A tyrosine on a strand, in a site rich in isoleucines and arginines, marks the surface of a Reelin domain-containing protein that this minibinder faces. All complexes here are computer models, and all binding outcomes are predictions drawn from them, not measurements.

Target: MISKLLVALVLCWGVQSFPDGAPIDTCVKERQNQPNHGQHRTQPISSLPYRVVASSMLFGPNTPITVTIEGAETFKGFFLQARSIDTDQWIGTWENAPNTTIHPECSSITHADPKEKLRAVLLWRAPPDAQGRVYFTGTVLKNYSTFWSNLIAEAPQDAAQLQILG

Starting binder: DDDEEYDNNTVSVVYIKDGYLRQMEITFDKPMTKKELKKEGRKYLKKEAKKVEEYLLIVRYLN

The binder's second strand lies along target residues N150 to Q157, while its L21 and L57 rest on that tyrosine, Y135. Each mutant is made from, and compared with, the best design so far, called the reference.

## Mutant 1

V14M with Y20W: keep or toss, binding-wise?

Prediction: Keep; modeled binding improves, making this the reference. Binder M14 retains valine's contact with target I152 and also reaches Y135. Binder W20 still covers target A155 and P156, and adds E154. Both larger side chains plausibly bury more surface, though their contributions cannot be separated.

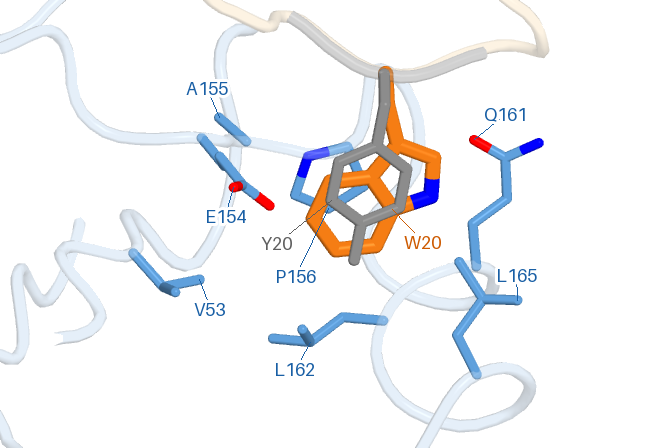
Y20W beside target E154, A155 and P156, with the old side chain gray, the new one orange and target residues blue. Dashes in these pictures mark polar contacts in a single prediction; the description keeps to bonds found in a majority of the models.

## Mutant 2

True or false: N9R would cost the binder some predicted binding.

Prediction: False; it gains binding and becomes the reference. Neither side chain at this loop position holds a steady target contact. The binder shifts, however, and the backbones of its Y61 and L62 form hydrogen bonds to target N150 and T42, respectively. The benefit seems indirect.

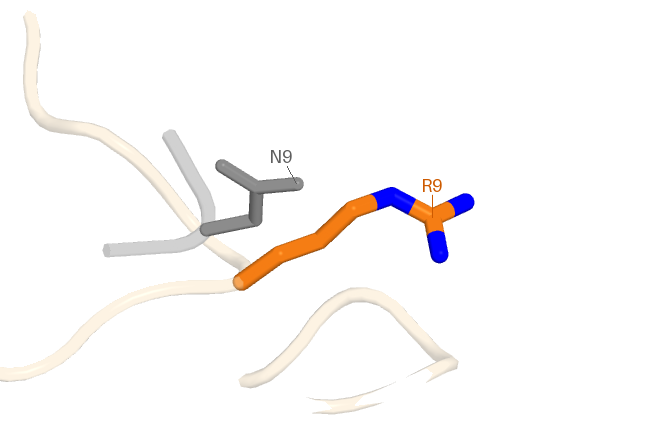
N9R, with no target residue close enough to draw.

## Mutant 3

Does Y6R with L62Q strengthen the binder's modeled hold?

Prediction: No, binding gets weaker. Binder loop position 6 has no steady contact either way. Binder L62 lies against target R41 and bonds to T42, whereas glutamine only grazes them. The binder moves, losing its Y61 bond to target N150 and its E5 salt bridge to R41.

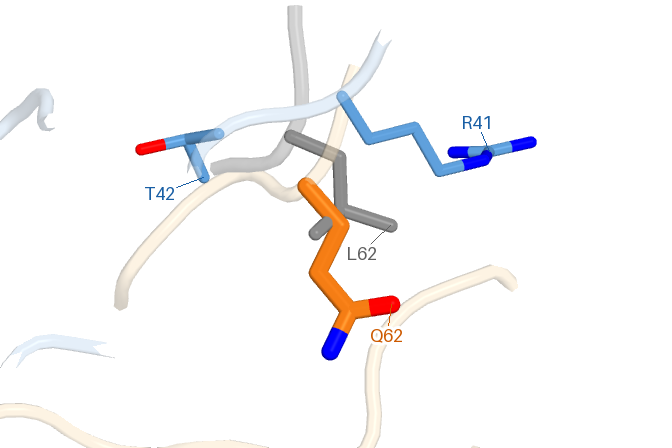
L62Q near target R41 and T42.

## Mutant 4

Does L62Q alone leave the predicted affinity intact?

Prediction: No, affinity drops. The binder again shifts and loses those same links to target R41, T42 and N150. Leucine probably suits the hydrocarbon stem of R41 better than polar glutamine does, steadying the binder's tail.

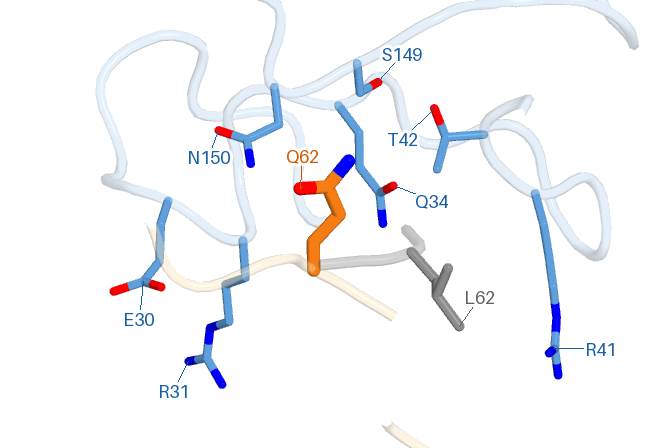
L62Q among target E30, Q34, R41, T42 and N150.

## Mutant 5

D7L with S12T: keep or toss?

Prediction: Toss; computed binding worsens. Binder loop position 7 still lacks a steady partner, and T12, on the first strand, merely brushes target N150 and I152. As the binder shifts, its R60 loses a bond to the target's Q43 backbone and approaches target R83, where like charges may repel.

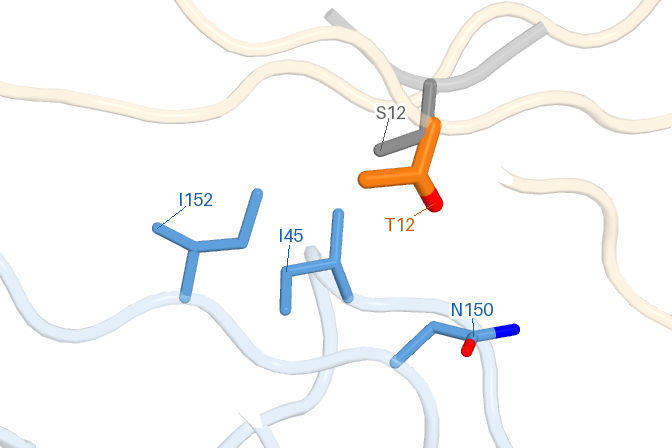
S12T near target I45, N150 and I152.

## Mutant 6

True or false: E5N with L56K would cost some predicted binding.

Prediction: False; binding improves, and this becomes the reference. On the binder's third strand, L56 has no steady contact at this stage, while lysine forms a salt bridge with target D88. Binder N5 gives up glutamate's bridge to target R41. The new charge pair may outweigh the old, but neither swap is tested alone.

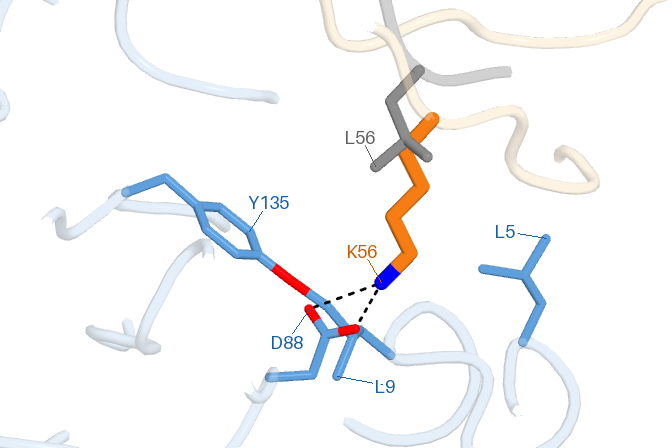
L56K with target D88 and Y135.

## Mutant 7

Does I16Q with L62V strengthen the modeled hold?

Prediction: No, binding gets far weaker. Binder Q16, on the first strand, keeps contact with target M57 and adds a hydrogen bond to Q157. Binder V62 trades leucine's backbone bond with target T42 for one to R41, and the Y61 bond to target N150 disappears. A disturbed tail or added polarity beside M57 could be responsible.

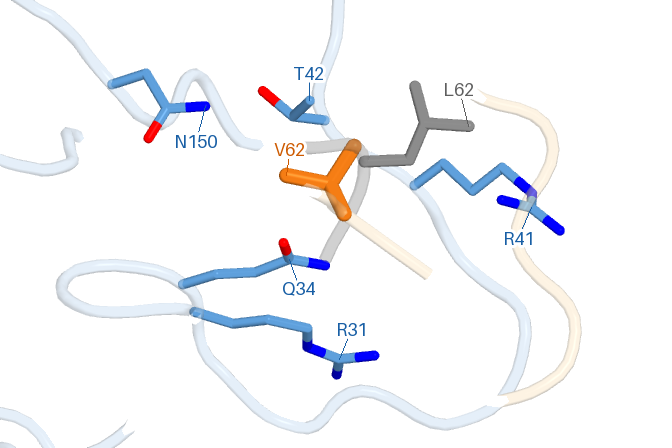
L62V near target R41, T42 and N150.

## Mutant 8

Does M14V with Y61V leave the predicted affinity intact?

Prediction: No, affinity drops sharply. Binder V14 no longer reaches target Y135. In the tail, V61 abandons tyrosine's contacts with target R31 and N150 for Q32 and Q34. Both swaps shrink a side chain, so lost packing is a likely cause.

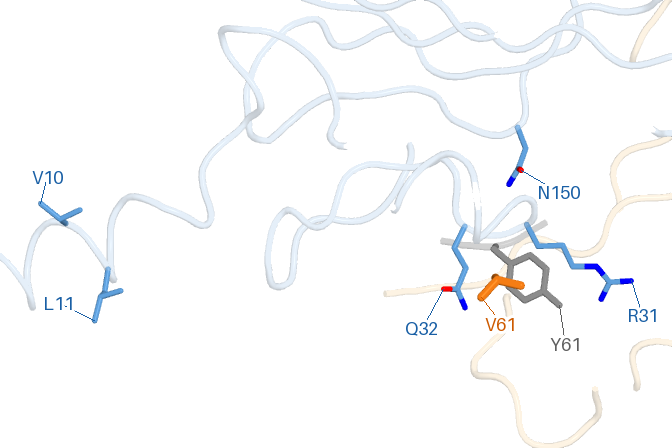
Y61V near target R31, Q32 and N150.

## Mutant 9

Y6R alone: keep or toss?

Prediction: Toss; modeled binding worsens. Unlike tyrosine, binder R6 settles against target P44, but the binder's tail loses links to target R41, Q43 and N150. Tyrosine may support the tail's placement without itself gripping the target.

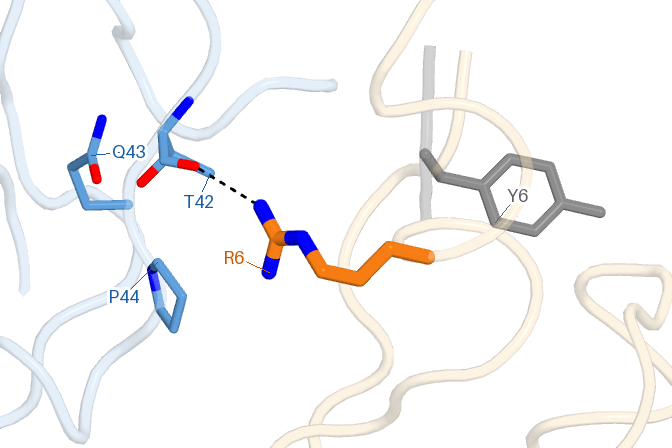
Y6R near target T42, Q43 and P44, with the old binder overlaid on the new pose.

## Mutant 10

True or false: N5M with Y6K would cost some predicted binding.

Prediction: True, binding is lost in part. Binder M5 only skims target R31, much as asparagine does, and K6 finds no steady partner. Tail contacts with target R41 and N150 vanish, as with Y6R, perhaps because positive charge here suits this arginine-rich site poorly.

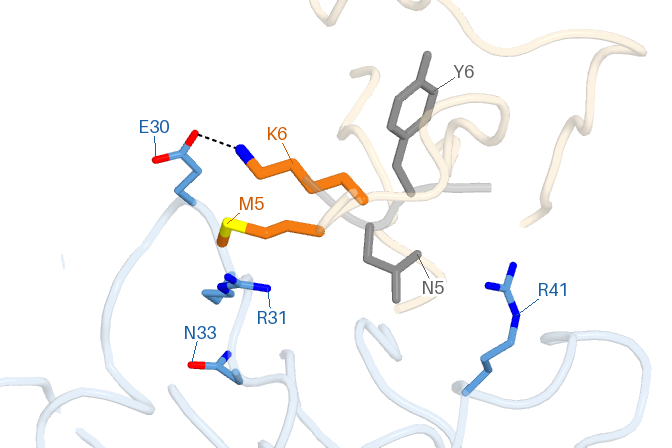
N5M and Y6K near target R31 and R41.

## Mutant 11

Does R60E with N63F strengthen the modeled hold?

Prediction: No, binding gets weaker. Binder E60 rests against target N150 but cannot donate arginine's hydrogen bond to the Q43 backbone. Binder F63 loses asparagine's bonds to target R31 and hardly meets R41. The binder shifts, suggesting that the tail relies on these polar links.

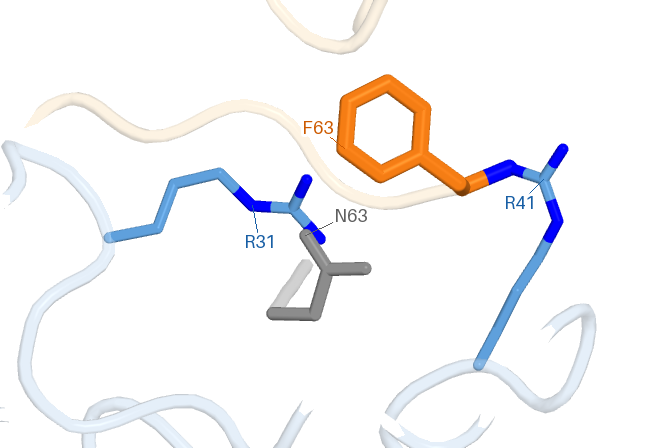
N63F near target R31 and R41, with the old binder overlaid on the new pose.

## Mutant 12

Does D3S with E25Q leave the predicted affinity intact?

Prediction: No, affinity falls steeply. Binder loop position 3 makes only glancing contact either way. On the second strand, Q25 still touches target I45 but loses glutamate's bond to its backbone. The binder moves and sheds tail contacts. Both swaps remove negative charge, which may matter at a site rich in arginine.

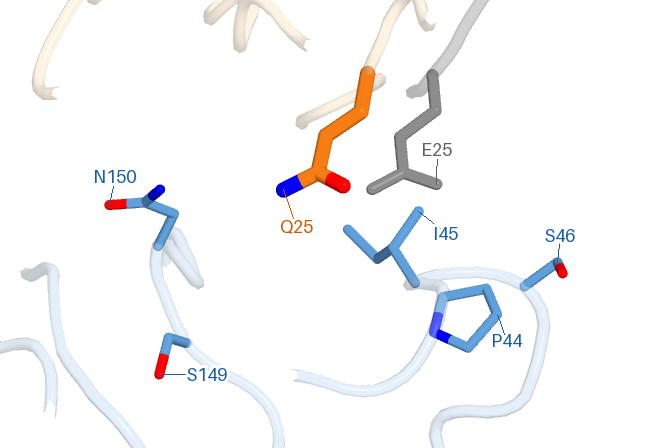
E25Q beside target P44, I45 and S46.

## Mutant 13

G41A: keep or toss?

Prediction: Either. Computed binding is essentially unaffected, so the reference stays. This binder helix position has no steady target contact with or without the methyl group. A new bond from binder R60 to the target's T42 backbone brings no evident benefit.

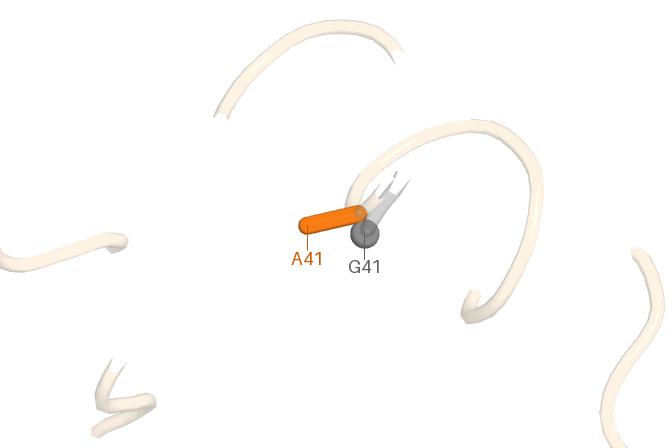
G41A, with no target residue within drawing range.

## Mutant 14

True or false: N5E with L21M would cost some predicted binding.

Prediction: True, binding weakens. Binder E5 does not recover its salt bridge to target R41. Binder M21 keeps leucine's contacts with target I85, Y135 and A155 and adds M57, yet the Y61 bond to target N150 goes. The local contacts do not explain the decline.

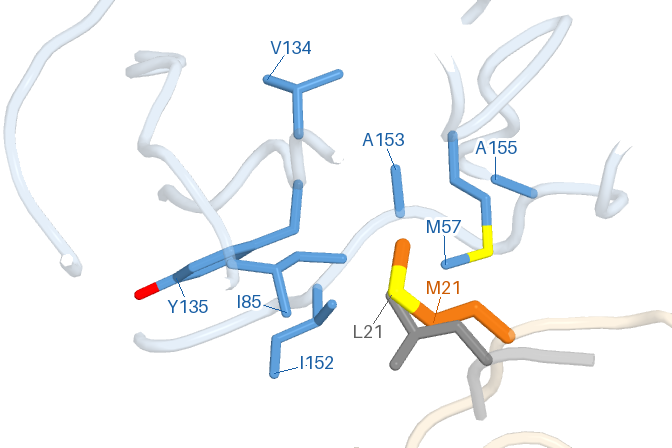
L21M among target M57, I85, Y135 and A155.

## Mutant 15

Does E54W strengthen the modeled hold?

Prediction: No, binding stays roughly where it was, and the reference stands. This third-strand binder position exchanges a salt bridge with target R133 for packing against I85. The nonpolar contact apparently compensates for the lost charge pair.

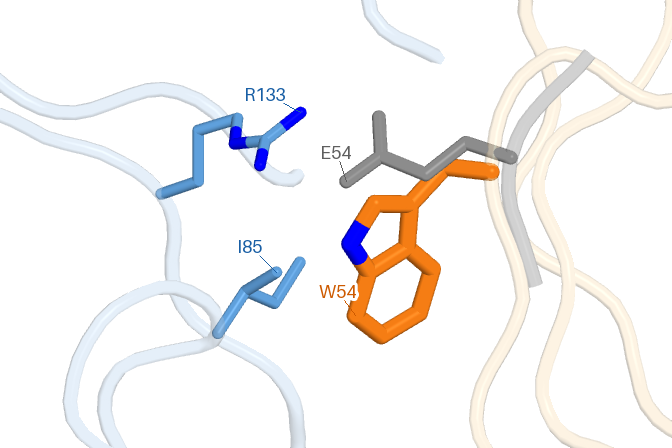
E54W near target I85 and R133.

## Mutant 16

Does Q23Y with K56Y leave the predicted affinity intact?

Prediction: No, affinity drops. Binder Y23, on the second strand, still touches target I45, L151 and I152 but lacks glutamine's bonds to the N150 and I152 backbone. Binder Y56 trades the salt bridge with target D88 for contact with I85, and the binder shifts. The rings seem poor substitutes for these polar links.

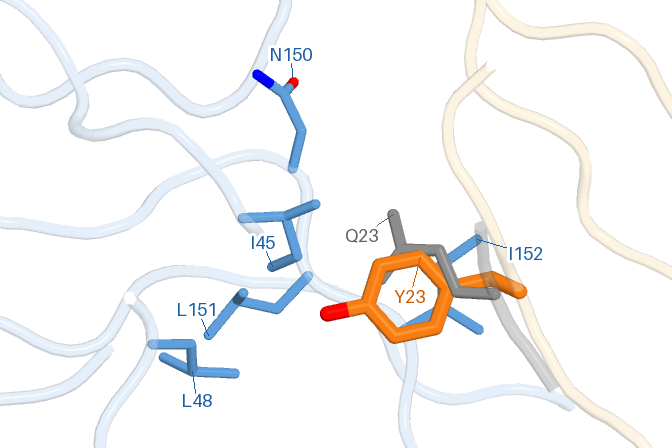
Q23Y beside target I45, N150, L151 and I152.

## What the target wants

The best design is mutant 6, carrying E5N, N9R, V14M, Y20W and L56K. It is predicted to bind far better than the start, with a confidently modeled interface.

Final binder: DDDENYDNRTVSVMYIKDGWLRQMEITFDKPMTKKELKKEGRKYLKKEAKKVEEYKLIVRYLN

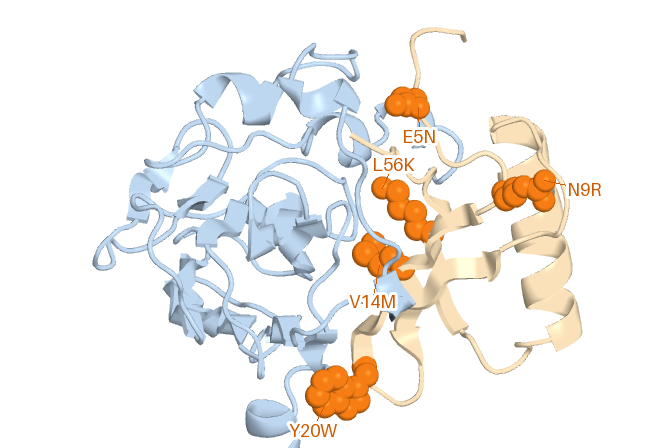
The final complex, with the target pale blue, the binder pale orange and side chains that differ from the start as orange spheres.

The predictions favor a binder strand that pairs with the target's backbone through G19 and L21, with nonpolar packing around it: M14 and L21 on target Y135, I16 on M57, and W20 over E154 to P156. They favor hydrogen-bonding Q23 and E25 against the target's backbone, and positive R22 and K56 opposite target E154 and D88. Much of this evidence comes from paired swaps. Binder position 54 accepts glutamate or tryptophan.

They also favor preserving the binder's tail, R60, Y61, L62 and N63, against target Q43, N150, R41, T42 and R31. The changes to avoid are glutamine at binder position 62, positive charge at 6, and swaps that add a local contact while dislodging that tail.